Engineer: The target is a DUF933 domain-containing protein from Francisella tularensis: ALLNFHTYFTAGVKDVRAWTLPIGATAPQAAGVIHTDFDRGFIRAEVIAYDDYIKYNGEKCAKEAGKARLEGKEYIMKDGDVV

The starting design is a 65-residue minibinder: NFEIDAEDKPDSIVVTATGKNNKMVLRMYKKTGTLEMESVAPDMSKPERIRMMREIMEVALKKLQ

Backbone model:
């Protein structure tokens, strides 16, 4: 990574957003950046690596190709992850 | 066909990507890394927007160094 931060993205039905994270942040910590309540309520996140999201042009085809992963509380976010 | 402009302000870095009908503005606060974003991108798919967002984030992070 270039700096002390990674980037991750949230991709909803119609809206996308970028967020910064400290390197080493877990998936619940990433959710907490959006809203503090989401850390407490975290169970699992569906994660697509950035390169796969771009390669398959979005979540639908990435999921069909088997690239969407359900990750739990101990997952360490990677730079560019799409949730 | 986006023009990307980066402005290094005392407390933040502001990166603007401008196209014909599309505009993305990102402000990254230097102390916390916190982001404020605004975008109007009617001509861009979600993957295209994420690709552009990654590009402007990288511009901001490089200036933060």
């Amino acid at each position: 990574a270039l700096l002390n931060f990674h980037t991750y993205f949230t991709a909803g039905v119609k809206d996308v957003r970028a967020w910064t994270l400290p390197i080493g942040a877990t998936a619940p910590q990433a959710a907490g950046v959006i809203h503090t309540d989401f850390d407490r309520g975290f169970i699992r996140a569906e994660v697509i690596a950035y390169d796969d999201y771009i390669k398959y042009n979005g979540e639908k085809c990435a999921k069909e190709a088997g690239k969407a992963r359900l990750e739990g509380k101990e997952y360490i976010m990677k730079d560019g992850d799409v949730v | 066909n986006f023009e990307i402009d980066a402005e290094d302000k005392p407390d933040s870095i502001v990166v603007t990507a401008t196209g014909k009908n599309n505009k993305m503005v990102l402000r990254m606060y230097k102390k916390t890394g916190t982001l404020e974003m605004e975008s109007v991108a009617p001509d861009m798919s979600k993957p295209e927007r994420i690709r552009m967002m990654r590009e402007i984030m990288e511009v901001a992070l490089k200036k933060l160094q």

Where do they meet?

Analyst: The binder's fourth strand pairs with the target strand running through R17 and T20. Its helix covers target F5, F9, V16, Y50 and Y53, with salt bridges to target E59 and D79. All structures and outcomes here are computed predictions, plausible but not verified by measurement.

Engineer: What comes of changing the binder's M to L at position 28 and P to A at position 47?

Analyst: M28, on the third strand, grazes target T20, and P47, in the helix, rests on target Y53 and N57. The mutant outperforms the start in silico, so both changes are kept. L28 reaches target F5, while A47 retains proline's partners. Added packing or alanine's preference for helices could be responsible.

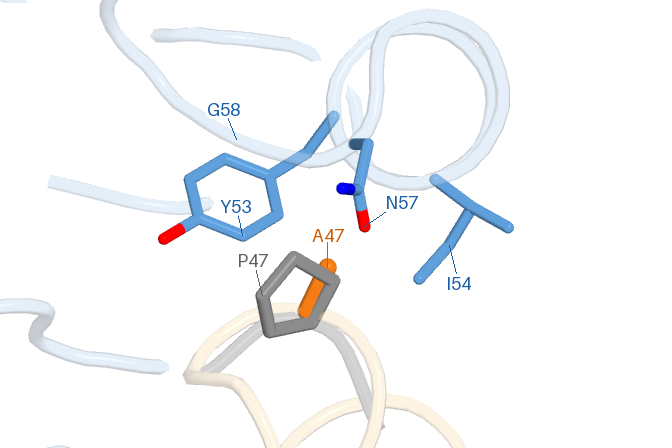
P to A at position 47 near target Y53 and N57, with the old side chain gray, the new one orange and target residues blue. Throughout, dashed lines are the polar contacts of just the one model drawn; the text follows the consensus of the predictions, so the two can differ.

Engineer: And S to Q at position 39 with E to R at position 55?

Analyst: Neither S39, on the pairing strand, nor E55, in the helix, has a lasting target contact. This outperforms the best design so far in silico, and both changes carry forward. Q39 hydrogen-bonds to the backbone of target V16, probably thanks to its longer reach. R55 gains no steady partner, though it may contribute.

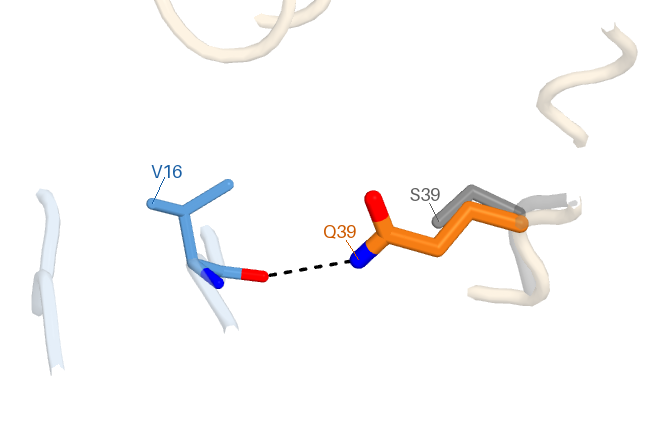
S to Q at position 39, beside target V16.

Engineer: What about M to V at position 53 and L to V at position 64?

Analyst: In the helix, M53 lies against target F9, V16 and R17, and L64 against target L2. In silico, the mutant underperforms. V53 keeps only F9, V64 moves to target L3, and binder L35 loses its backbone bond to target R17. Valine may be too short at 53.

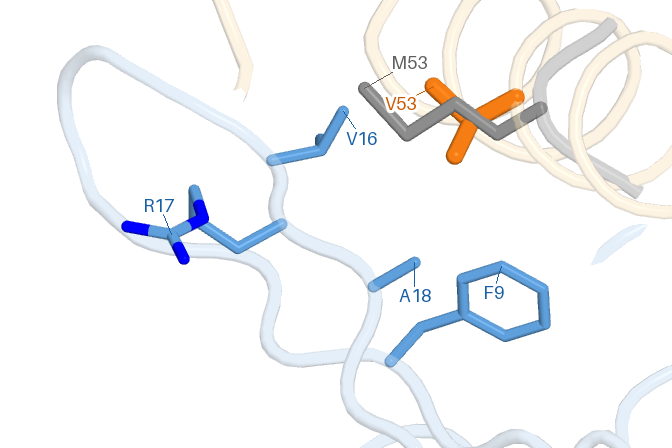
M to V at position 53, with target F9, V16 and R17.

Engineer: How do K to R at position 30 and K to E at position 46 fare?

Analyst: Loop residue K30 brushes target L2. Helix residue K46 bonds to the backbone of target G12, packs against V16 and forms the E59 salt bridge. The pair underperforms in silico. R30 has no stable contact. E46 hydrogen-bonds to target Y53 but sits near E59, where it is probably repelled, and binder R49 loses its bond to target K14.

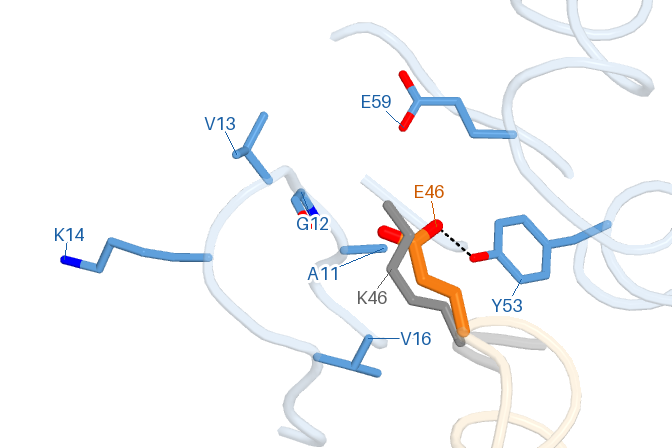
K to E at position 46, with target G12, Y53 and E59.

Engineer: Take T to E at position 34 and M to V at position 57.

Analyst: Strand residue T34 skims target T20, and helix residue M57 meets target T7. The result is about level with the best design so far, which stays. Both contacts persist, suggesting some tolerance here.

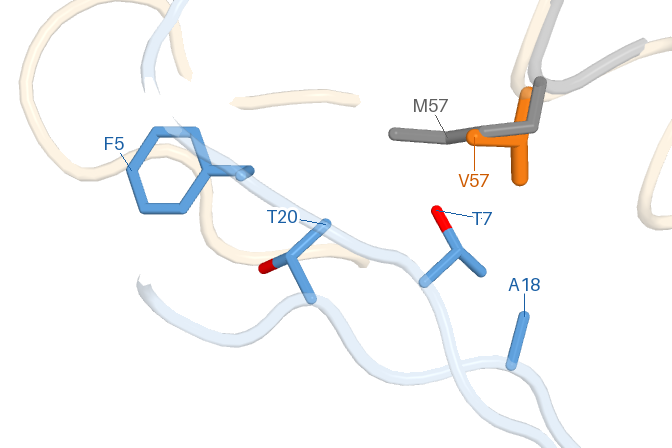
M to V at position 57, with target F5 and T7.

Engineer: What happens with L to R at position 28 and M to F at position 53?

Analyst: L28 here only grazes target T20, while M53 covers target F9, V16 and R17. This mutant underperforms heavily in silico. The binder shifts, taking R28 to target G12 and V16, and F53 to target Y50. A rigid ring may not fit methionine's space, or the new charge may favor another placement.

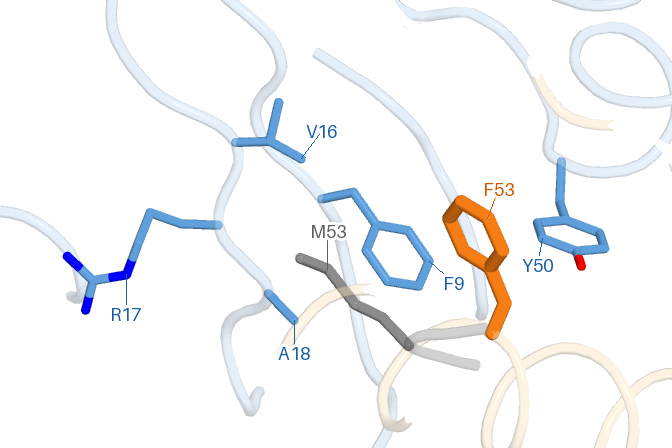
M to F at position 53, with target F9, V16 and Y50.

Engineer: And Y to F at position 29 with L to A at position 35?

Analyst: Y29, on the third strand, lightly touches target L2. L35 makes a backbone bond to target R17 and lies across A18, W19 and T20. Performance in silico is much the same, and neither change is kept. F29 has no steady contact, and A35 retains just the backbone bond. New helix contacts, including binder M53 against target A18, may compensate.

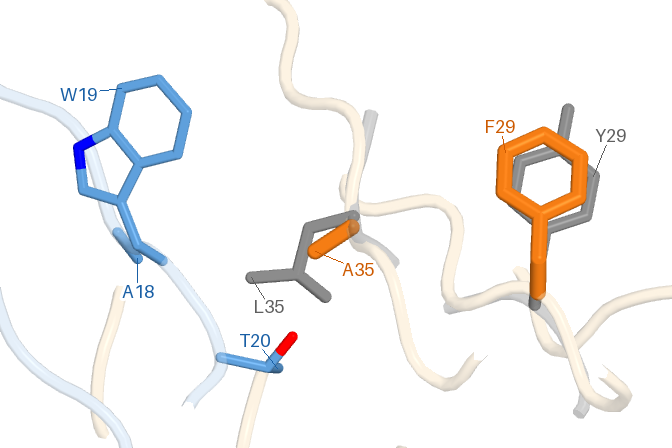
L to A at position 35 and Y to F at position 29, with target A18, W19 and T20.

Engineer: What does R to K at position 49 do alone?

Analyst: From the helix, R49 bonds to the backbone of target K14 and leans on V16. The mutant roughly ties in silico, so arginine stays. K49 keeps V16 and forms a salt bridge with target D15, apparently an even trade.

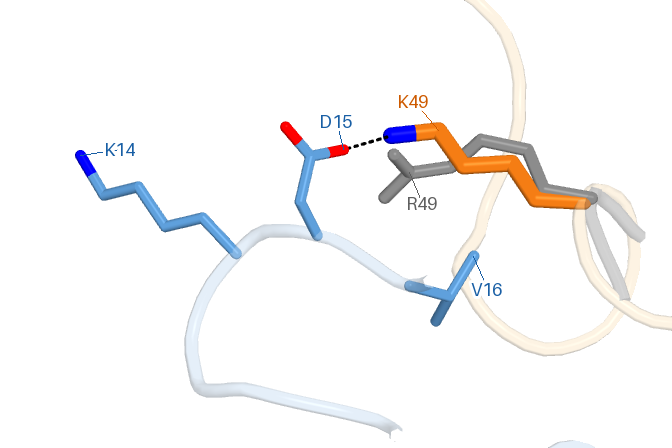
R to K at position 49, with target K14, D15 and V16.

Engineer: Consider K to L at position 46 and I to L at position 50.

Analyst: K46 engages target G12, V16 and E59, and helix residue I50 nestles among target F9, V16, Y50, Y53 and V82. Together the changes underperform in silico. L46 lies against target K14, D15 and V16 without polar bonds, and L50 loses V16. Either loss could matter.

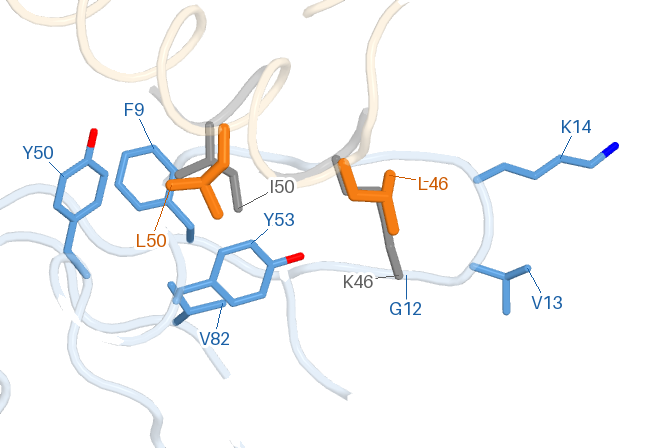
I to L at position 50 and K to L at position 46, with target F9, K14, Y50 and Y53.

Engineer: And K to I at position 46 by itself?

Analyst: It replaces the same lysine that links to target G12 and E59, and it underperforms in silico. I46 holds only target V16, and binder R49 loses its bond to target K14. Hydrophobic packing seems unable to replace lysine's charged tip.

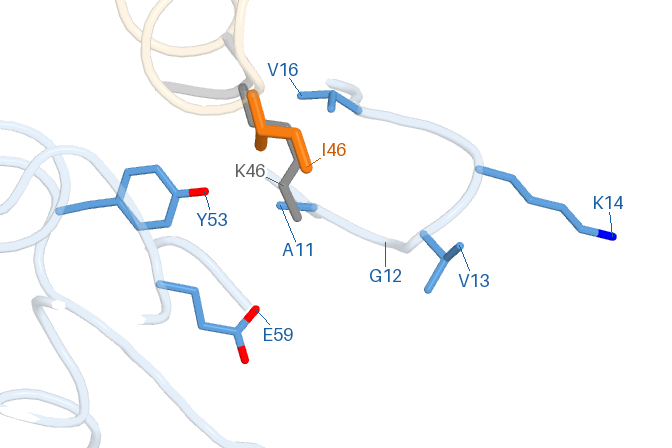
K to I at position 46, with target G12, V16 and E59.

Engineer: How about R to W at position 49 and R to L at position 54?

Analyst: R49 contacts target K14 and V16. Further along the helix, R54 lies on target F9 and Y50 and pairs with D79. In silico this underperforms by a wide margin. Both replacements still pack, but the K14 bond and D79 salt bridge vanish. Those polar links probably matter, though their shares can't be separated.

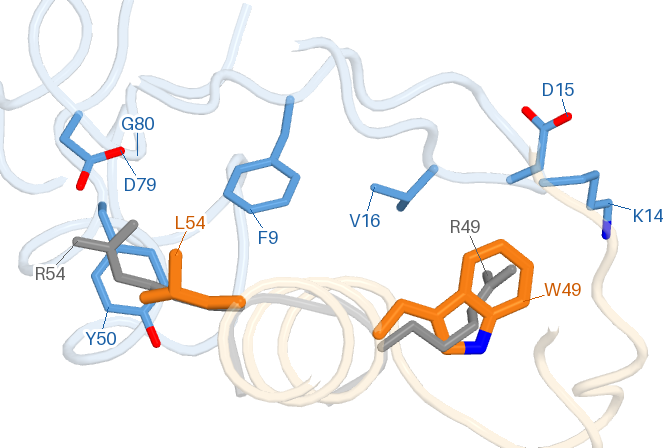
R to L at position 54 and R to W at position 49, with target F9, K14, Y50 and D79.

Engineer: What follows from L to A at position 28?

Analyst: L28 has only a glancing contact with target T20. The mutant comes out about even in silico and is not adopted. A28 brushes target L2, so a large side chain seems unnecessary here.

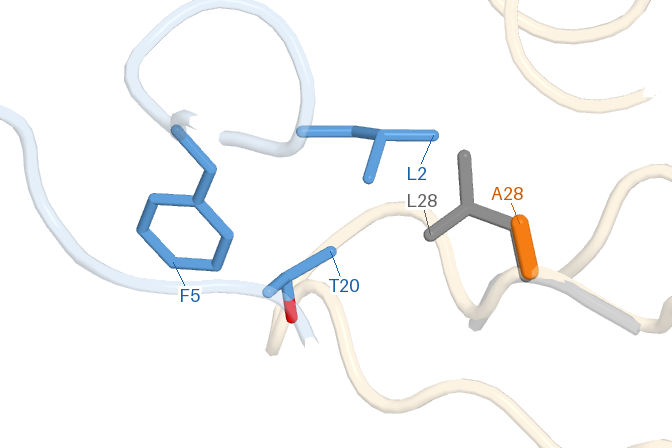
L to A at position 28, with target L2, F5 and T20.

Engineer: And G to F at position 19 with K to P at position 46?

Analyst: G19 is in a loop without steady target contact, while K46 reaches target G12, V16 and E59. The mutant underperforms in silico. F19 finds no partner, P46 merely grazes target V16 and Y53, and binder R49 loses its bond to target K14. As with the other changes at 46, the missing lysine is the likely cause.

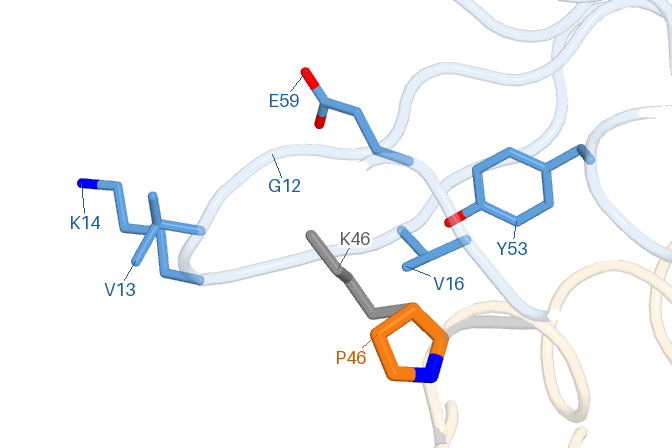
K to P at position 46, with target G12, V16, Y53 and E59.

Engineer: What about L to A at position 61?

Analyst: L61, late in the helix, rests on target F5. The mutant outperforms the best design so far in silico and replaces it. A61 still meets F5, so the contacts don't explain the gain.

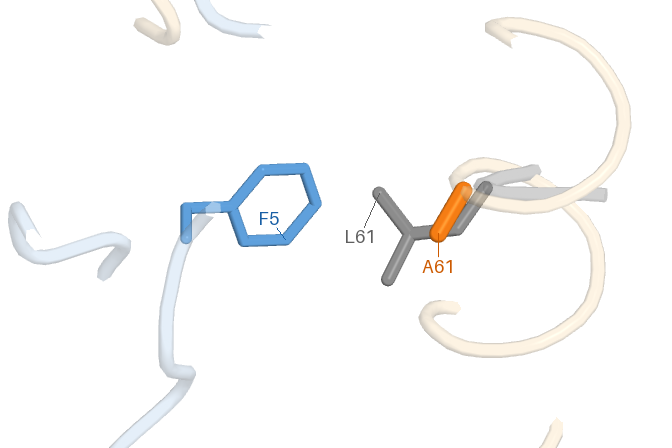
L to A at position 61, beside target F5.

Engineer: How do G to S at position 33 and R to Y at position 49 fare?

Analyst: G33, on the pairing strand, makes a backbone bond to target T20, and R49 contacts target K14 and V16. The combination underperforms badly in silico. S33 keeps its bond, but Y49 retains only V16. Binder Q39 loses its bond to target V16, and binder K46 its links to target V13 and E59. Tyrosine may disturb this polar network, though serine could share the blame.

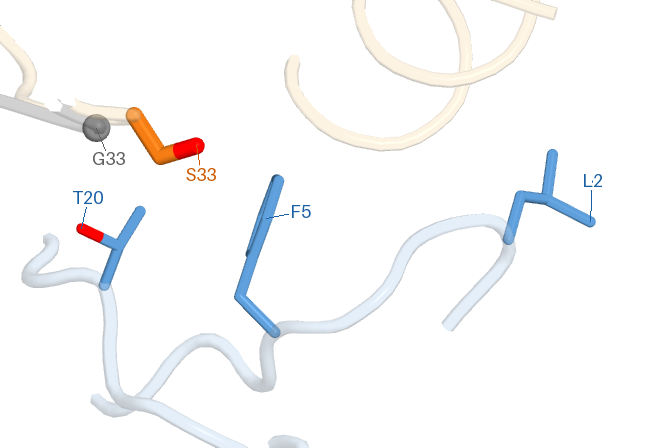
G to S at position 33, with target L2, F5 and T20.

Engineer: And L to T at position 35?

Analyst: L35 pairs with target R17 and covers A18, W19 and T20. Little changes in silico, so leucine stays. T35 keeps the backbone bond and adds a hydrogen bond to the backbone of target A18. As with alanine, strand pairing seems to count for more than bulk.

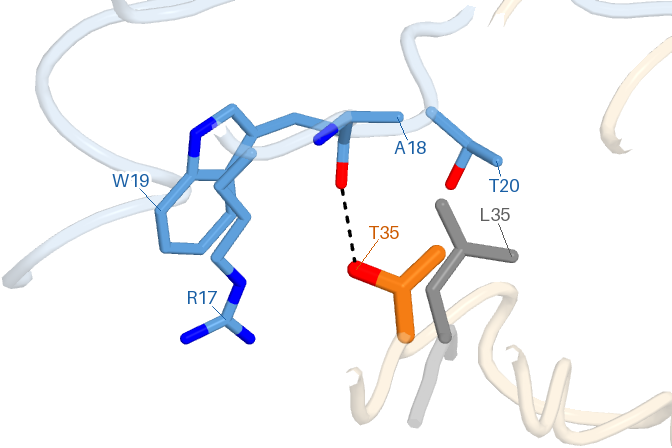
L to T at position 35, with target R17, A18, W19 and T20.

Engineer: Which design is best overall?

Analyst: The one carrying L28, Q39, A47, R55 and A61. It far outperforms the start in silico, with a confidently predicted interface. Its sequence is: NFEIDAEDKPDSIVVTATGKNNKMVLRLYKKTGTLEMEQVAPDMSKAERIRMMRRIMEVAAKKLQ

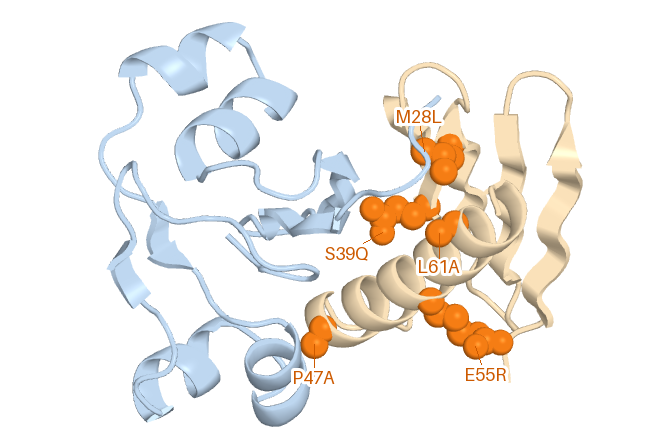
The final complex, with the target pale blue, the binder pale orange and side chains that differ from the start as orange spheres.

Engineer: What does this target want from a binder?

Analyst: The predictions favor a strand paired with target R17 and T20, beside a helix that combines hydrophobic packing with positive charge. Binder I50 and a flexible M53 cover target F9 and V16. Around them, the favored side chains are lysine at 46 for target E59 and the G12 loop, arginine or lysine at 49, and probably arginine at 54 for target D79 and glutamine at 39 for the V16 backbone. Alanine suits 61, while 28, 35 and 57 tolerate smaller residues.

They argue against acidic or nonpolar residues at 46. Aromatics at 49, valine or phenylalanine at 53 and leucine at 54 also look worth avoiding, though that evidence comes only from paired changes.